The target is a DUF4180 domain-containing protein from Actinomycetes. Its site is mostly helical and mixes nonpolar side chains with charged and polar ones.

Target sequence: MTETLPETRRMGGLQVMLCPSEGSPLREAAEVLGDAFHHGADWVAVPAERLDPDFFRLRTGVAGEFLQKFANYRIRLAVVGDVTRQVSASDAFRDLVRECDRGTQCWFVPGLEALAERLPRA

Starting minibinder, 71 residues: GEEERRRKREEINEEANRLSVRAFRGEDDDGEDEEDAKEALRELKRLYVKHPEFWNVIAVILLRILERRLQ

The predicted pose of the binder on its target:
Amino acid sequence: MTETLPETRRMGGLQVMLCPSEGSPLREAAEVLGDAFHHGADWVAVPAERLDPDFFRLRTGVAGEFLQKFANYRIRLAVVGDVTRQVSASDAFRDLVRECDRGTQCWFVPGLEALAERLPRA
Amino acid sequence: GEEERRRKREEINEEANRLSVRAFRGEDDDGEDEEDAKEALRELKRLYVKHPEFWNVIAVILLRILERRLQ
């Protein structure tokens, strides 16, 4: 057992819980939302590599259920890392990324620096 | 109470997810699933009309994607 407790970092005026890149593939938002709620997080940053590959295939229902849970808890999700391959492999996922990018509920960003730049400053 | 409202939201979200999965199946097949996918999309829209208090930004996004892809 090598998982550590999630780190929380302040970016601008917001609390961001950083999900570690090590660990079992994530399929259900409940795996991270309990900690996020406990830490008072406004955002959870999840490395793309931590997500189960089925997340990137919308027909599996994984992403839909995951994102719905985050929205219901009013906690925003940042998927951090390179998702170029996933975007190239699925038109539906590409459309999800584009639609999410227009709002504030879920962002796909290449790194934590990009997330920090995009969030409102303190 | 609040627990009953939360449980109801979860039930609606689960049903919405099942309908979304059916609707996305129309993407990968030769067209036989396309009509079922369109029916699933209609059912999904009716679900959110019936339960407007559980409508959220993710529902809007998924519906927009499905409408574009099943037209």
């Amino acid at each position: 057992m090598t998982e550590t407790l999630p780190e929380t970092r302040r970016m601008g005026g917001l609390q961001v819980m950083l999900c570690p890149s090590e660990g079992s593939p994530l399929r259900e938002a409940a795996e991270v939302l309990g900690d996020a709620f406990h830490h008072g997080a406004d955002w959870v940053a999840v490395p793309a590599e931590r997500l189960d590959p089925d997340f990137f295939r919308l027909r599996t229902g994984v992403a839909g259920e995951f994102l719905q849970k985050f929205a219901n808890y009013r906690i925003r999700l940042a998927v951090v890392g390179d998702v170029t391959r996933q975007v190239s492999a699925s038109d539906a996922f590409r459309d999800l990324v584009r639609e999410c990018d227009r709002g504030t509920q879920c962002w796909f960003v290449p790194g934590l620096e990009a997330l920090a730049e995009r969030l409102p400053r303190a | 109470g609040e627990e009953e409202r939360r449980r109801k939201r979860e039930e609606i979200n689960e049903e919405a997810n099942r309908l979304s999965v059916r609707a996305f199946r129309g993407e990968d097949d030769d067209g036989e699933d396309e009509e079922d996918a369109k029916e699933a999309l209609r059912e999904l829209k009716r679900l959110y009309v019936k339960h407007p208090e559980f409508w959220n930004v993710i529902a809007v996004i998924l519906l927009r994607i499905l409408e574009r892809r099943l037209q």

The binder engages mainly through its first and third helices. Its Phe24, Ile58 and Ile65 rest on target Leu58, Leu67 and Leu96 respectively, while salt bridges reach target Arg59, Asp95 and Glu99. Every structure and change in binding here is computed, not measured. All mutations are in the binder.

## Candidate 1

Under asparagine 17 to glutamine, predicted affinity goes up. This first-helix residue still touches target Glu65 and adds a hydrogen bond to the backbone of target Gly61, plausibly through its longer reach. The mutation enters the working design.

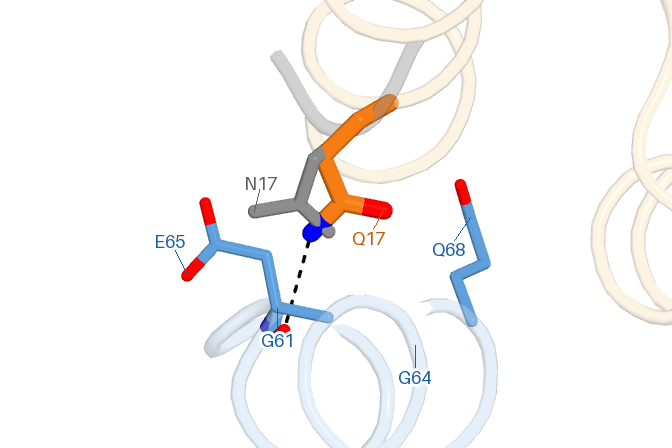
Asparagine 17 to glutamine, with the old side chain gray, the new one orange, and target Gly61, Gly64, Glu65 and Gln68 blue. These views use one predicted model apiece and draw its polar contacts as dashes; the text goes by what most predictions agree on, which may be fewer bonds.

## Candidate 2

In terms of modelled binding, combining glutamine 17 to asparagine, phenylalanine 24 to leucine, histidine 51 to tyrosine and isoleucine 65 to leucine is a large step backward. Position 17 gives up its hydrogen bond, and Leu24 no longer reaches target Ala92. Leu65 keeps the same partners, and position 51 stays off the interface. The first two mutations seem likelier causes, though neither is isolated here.

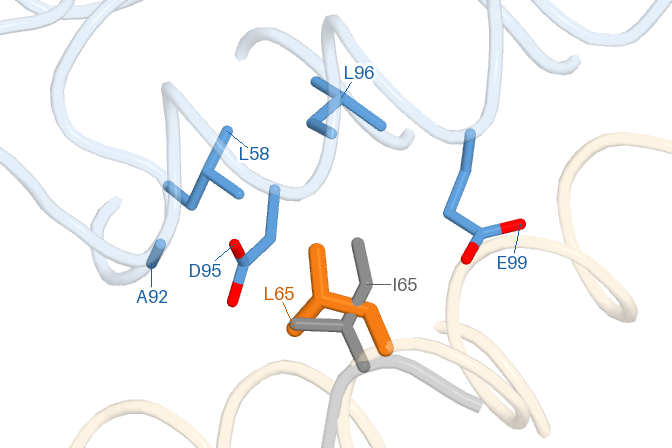
Isoleucine 65 to leucine, near target Asp95 and Leu96.

## Candidate 3

In the variant with phenylalanine 24 to glutamate, arginine 25 to aspartate, asparagine 56 to histidine and alanine 59 to tyrosine, predicted recognition is far poorer. The binder cannot be placed reliably, so contacts offer no explanation. Putting a charge beside target Leu58 may contribute.

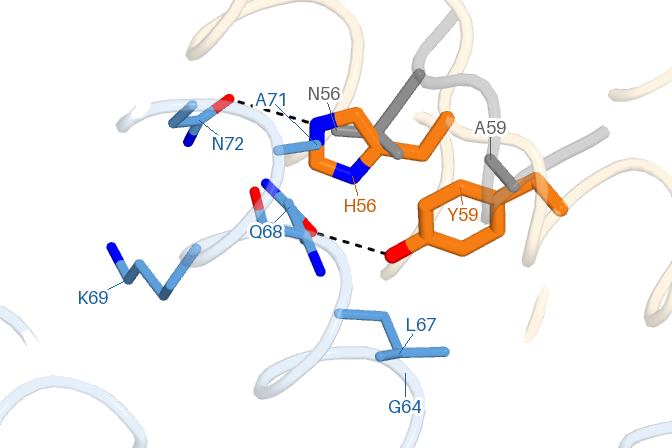
Asparagine 56 to histidine and alanine 59 to tyrosine, near target Gln68 and Asn72.

## Candidate 4

With asparagine 13 to aspartate, serine 20 to isoleucine, aspartate 29 to glutamate and leucine 62 to phenylalanine, the variant is predicted to bind tighter than the working design. In the third helix, Phe62 settles against target Gly64 and Leu96, which leucine only grazes. Glycine's lack of a side chain probably leaves room for the ring. Asp13 rests on target Gln68 and hydrogen-bonds to target Asn72, while Ile20 and Glu29 make little or no contact. Binder Gln17 shifts its hydrogen bond to the backbone of target Glu65. All four mutations carry forward, their individual shares unresolved.

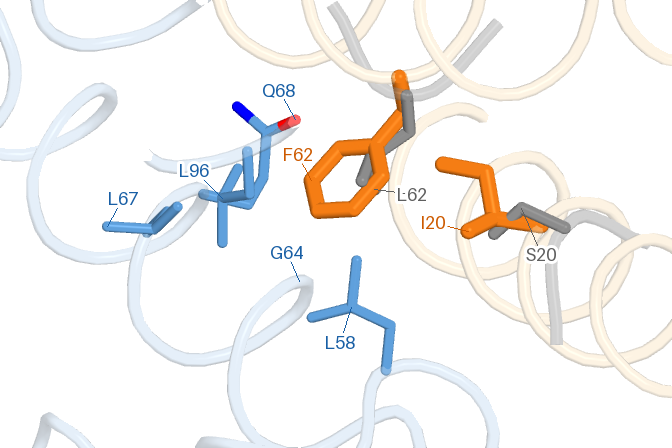
Leucine 62 to phenylalanine and serine 20 to isoleucine, with target Gly64, Gln68 and Leu96.

## Candidate 5

Under glutamine 17 to asparagine, histidine 51 to tyrosine, valine 57 to proline and phenylalanine 62 to histidine, computed affinity goes down. Pro57 loses valine's contact with target Gln105. The smaller, more polar His62 leaves target Leu96 and merely brushes target Gly64. Reduced packing may outweigh Asn17's new hydrogen bond to target Gln68.

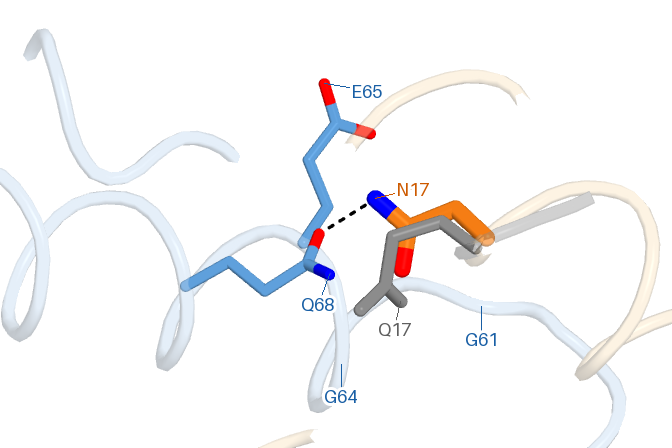
Glutamine 17 to asparagine, beside target Gly64, Glu65 and Gln68.

## Candidate 6

For predicted binding, phenylalanine 24 to alanine is a major setback. Alanine still meets target Leu58 and Arg59 but loses target Ala92. This lone mutation shows that the ring matters, probably because it spans two parts of the site as a methyl group cannot.

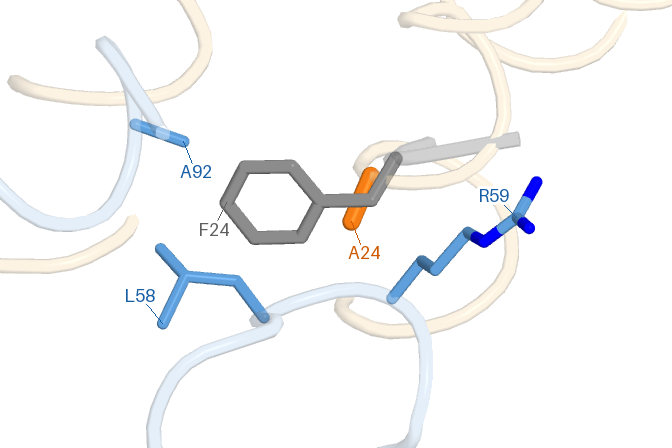
Phenylalanine 24 to alanine, with target Leu58, Arg59 and Ala92.

## Candidate 7

In the variant with glutamate 27 to aspartate, isoleucine 61 to methionine, phenylalanine 62 to leucine and isoleucine 65 to valine, modelled recognition is poorer. Met61 adds target Cys100 and Val65 trades target Glu99 for Ala92, while Asp27 stays peripheral. Leu62 only skims target Gly64 and Leu96, again suggesting that this space suits a large ring.

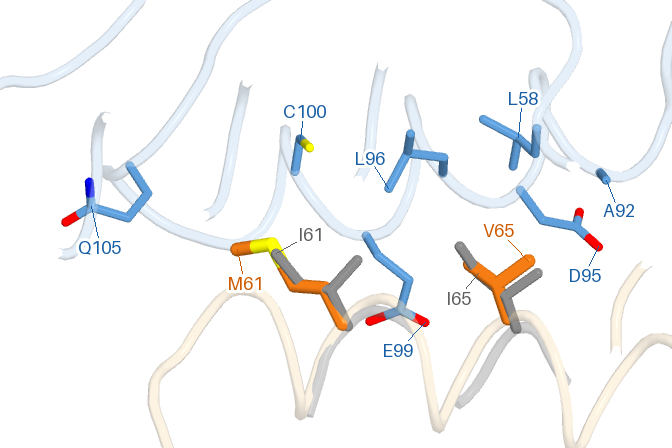
Isoleucine 65 to valine and isoleucine 61 to methionine, near target Leu96, Glu99 and Cys100.

## Candidate 8

Set against the working design, the valine 21 to tryptophan variant is expected to bind far more weakly. Valine lightly touches target Arg59, Thr60 and Gly61, whereas tryptophan presses on the last two. Binder Asn56 also loses its hydrogen bond to target Gln68. The contacts do not readily explain so large a loss, though the bulky indole may crowd the interface.

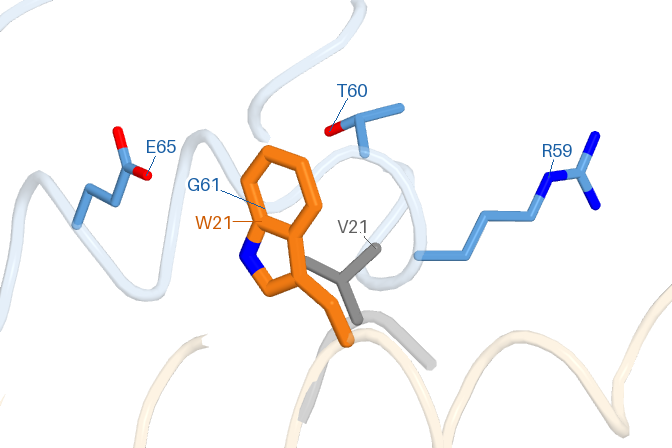
Valine 21 to tryptophan, beside target Arg59, Thr60 and Gly61.

## Candidate 9

Under glutamine 17 to asparagine, valine 21 to alanine, glutamate 27 to valine and aspartate 30 to glutamate, predicted affinity holds about steady. Asn17 keeps target Gly64 but loses target Glu65, while Ala21 gains packing on target Arg59. Positions 27 and 30 remain marginal. The effects may be small or may cancel, and the working design stands.

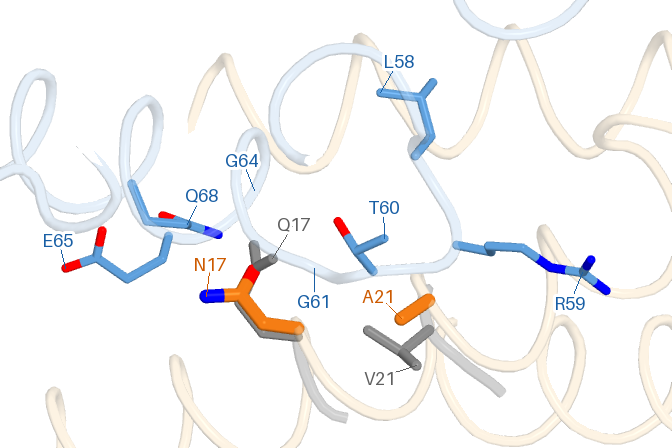
Glutamine 17 to asparagine and valine 21 to alanine, with target Arg59, Gly64 and Glu65.

## Candidate 10

In terms of computed binding, combining arginine 9 to serine, phenylalanine 24 to tyrosine, isoleucine 58 to tyrosine and isoleucine 65 to tyrosine is a long step backward. No dependable arrangement of the complex emerges. Three nonpolar packing residues become larger and more polar at once, perhaps more than the site can accommodate.

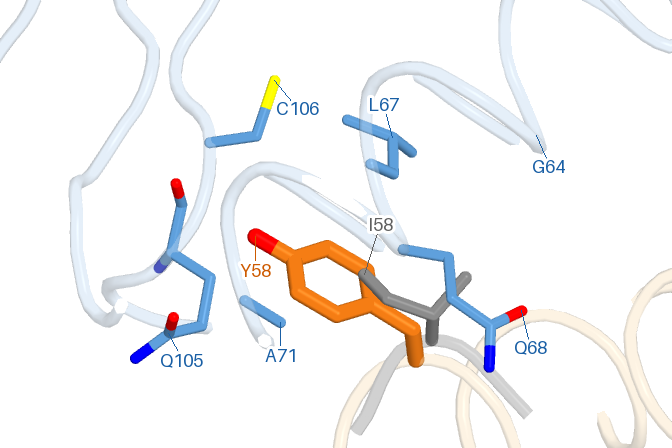
Isoleucine 58 to tyrosine, among target Leu67, Gln68, Ala71 and Gln105.

## Candidate 11

In the arginine 68 to lysine variant, predicted recognition is essentially intact. Lysine preserves the salt bridge to target Asp95, although it lies near the like charges of target Arg94 and Arg98. Either positive side chain appears to serve, and arginine stays.

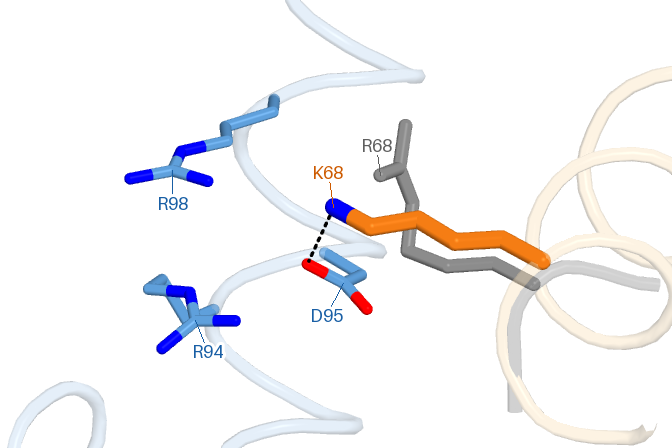
Arginine 68 to lysine, with target Arg94, Asp95 and Arg98.

## Candidate 12

With aspartate 13 to threonine, glutamate 27 to leucine, isoleucine 58 to asparagine and isoleucine 65 to tyrosine, the variant is predicted to bind much more weakly than the working design. Asn58 leaves target Leu67, Gln68 and Ala71 for Gln105, and Thr13 lacks the hydrogen bond to target Asn72. The binder shifts, and its Phe24 loses target Arg59 and Ala92. New contacts from Leu27 to target Leu58 and from Tyr65 to the target backbone apparently cannot compensate.

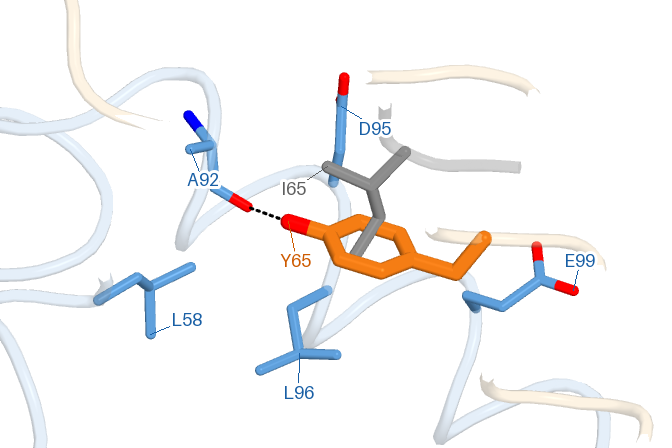
Isoleucine 65 to tyrosine, near target Ala92, Asp95, Leu96 and Glu99.

## Candidate 13

Under arginine 25 to proline, modelled affinity is about unchanged. Both residues only graze target Arg59, which may explain the tolerance, although binder Phe62 loses its packing on target Leu96. Proline often strains helices, and it is not carried forward.

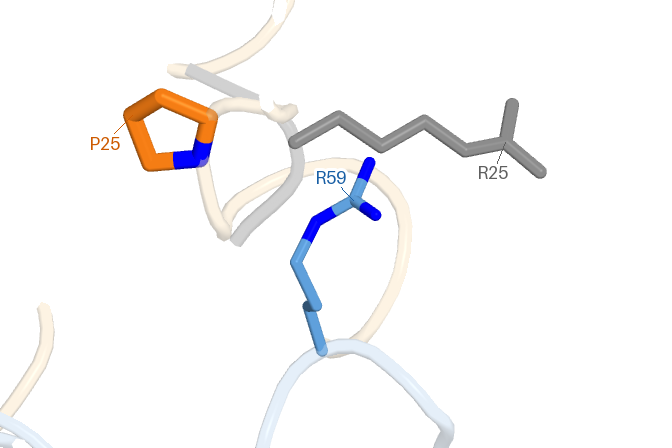
Arginine 25 to proline, beside target Arg59.

## Candidate 14

For predicted binding, asparagine 56 to glutamine is a step backward. This loop residue exchanges a hydrogen bond to target Gln68 for one to target Asn72. Since the amide is retained, the shorter side chain probably positions it better.

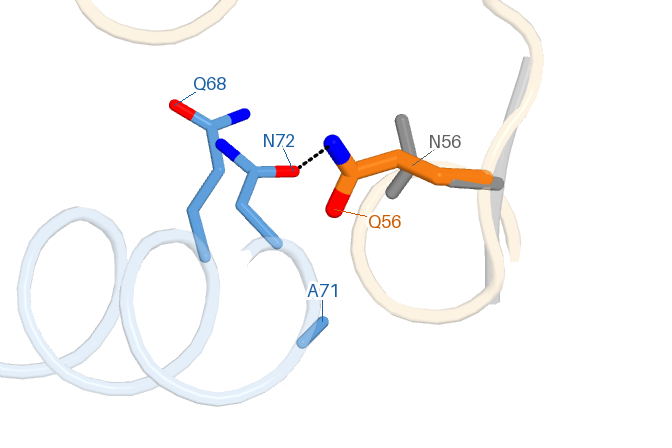
Asparagine 56 to glutamine, with target Gln68, Ala71 and Asn72.

## Candidate 15

In the arginine 64 to lysine variant, computed recognition is much the same. Lysine still lies against target Glu99 but loses the salt bridge, and it also escapes the nearby positive charge of target Arg102. These effects may offset each other. Arginine stays.

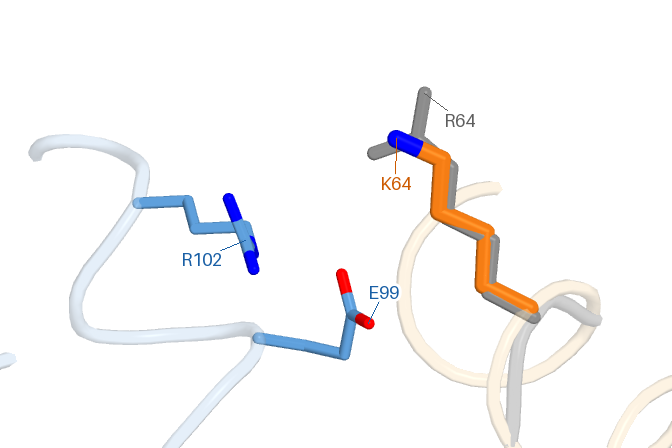
Arginine 64 to lysine, near target Glu99 and Arg102.

## Candidate 16

With valine 21 to threonine, glutamate 27 to threonine, glutamate 35 to aspartate and phenylalanine 62 to asparagine, the variant is expected to bind far more weakly than the working design. The first three positions make little or no contact before or after. Asn62 loses target Gly64 and Leu96, and binder Asp13 disengages from target Gln68 and Asn72. Removing the ring is the likeliest cause, though it is not tested alone.

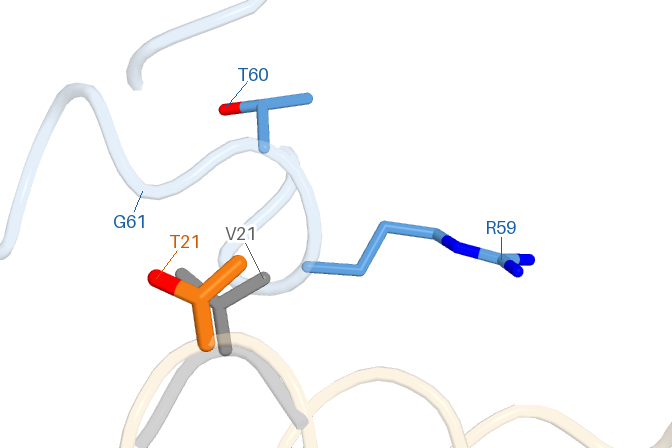
Valine 21 to threonine, beside target Arg59, Thr60 and Gly61.

## What the target wants

Candidate 4 is the best overall, with predicted binding far better than that of the starting design. It carries Asp13, Gln17, Ile20, Glu29 and Phe62.

Final sequence: GEEERRRKREEIDEEAQRLIVRAFRGEDEDGEDEEDAKEALRELKRLYVKHPEFWNVIAVIFLRILERRLQ

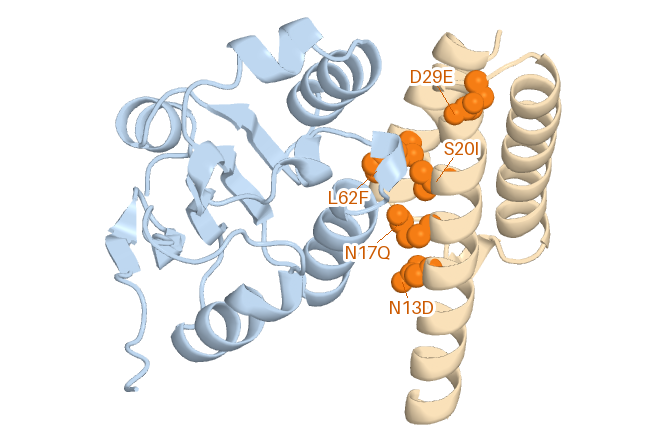
The final complex, with the target pale blue, the binder pale orange, and side chains that differ from the start as orange spheres.

The predictions favor a nonpolar core, most clearly binder Phe24 across target Leu58, Arg59 and Ala92. They also favor Phe62 over target Gly64 and Leu96, Ile58 on target Leu67, and Ile65 on target Leu96, although that evidence comes from combined mutations.

Around this core, they favor binder Asn56 hydrogen-bonding to target Gln68 and Gln17 reaching the target backbone, though asparagine at 17 is tolerated in one combination. Binder Asp13 may help through target Asn72. Arginine or lysine serves at binder positions 64 and 68, facing target Glu99 and Asp95.

The predictions argue against alanine at binder position 24, tryptophan at 21 and glutamine at 56. Less directly, they discourage smaller or polar residues at 62, and tyrosine or other polar replacements for the isoleucines at 58 and 65.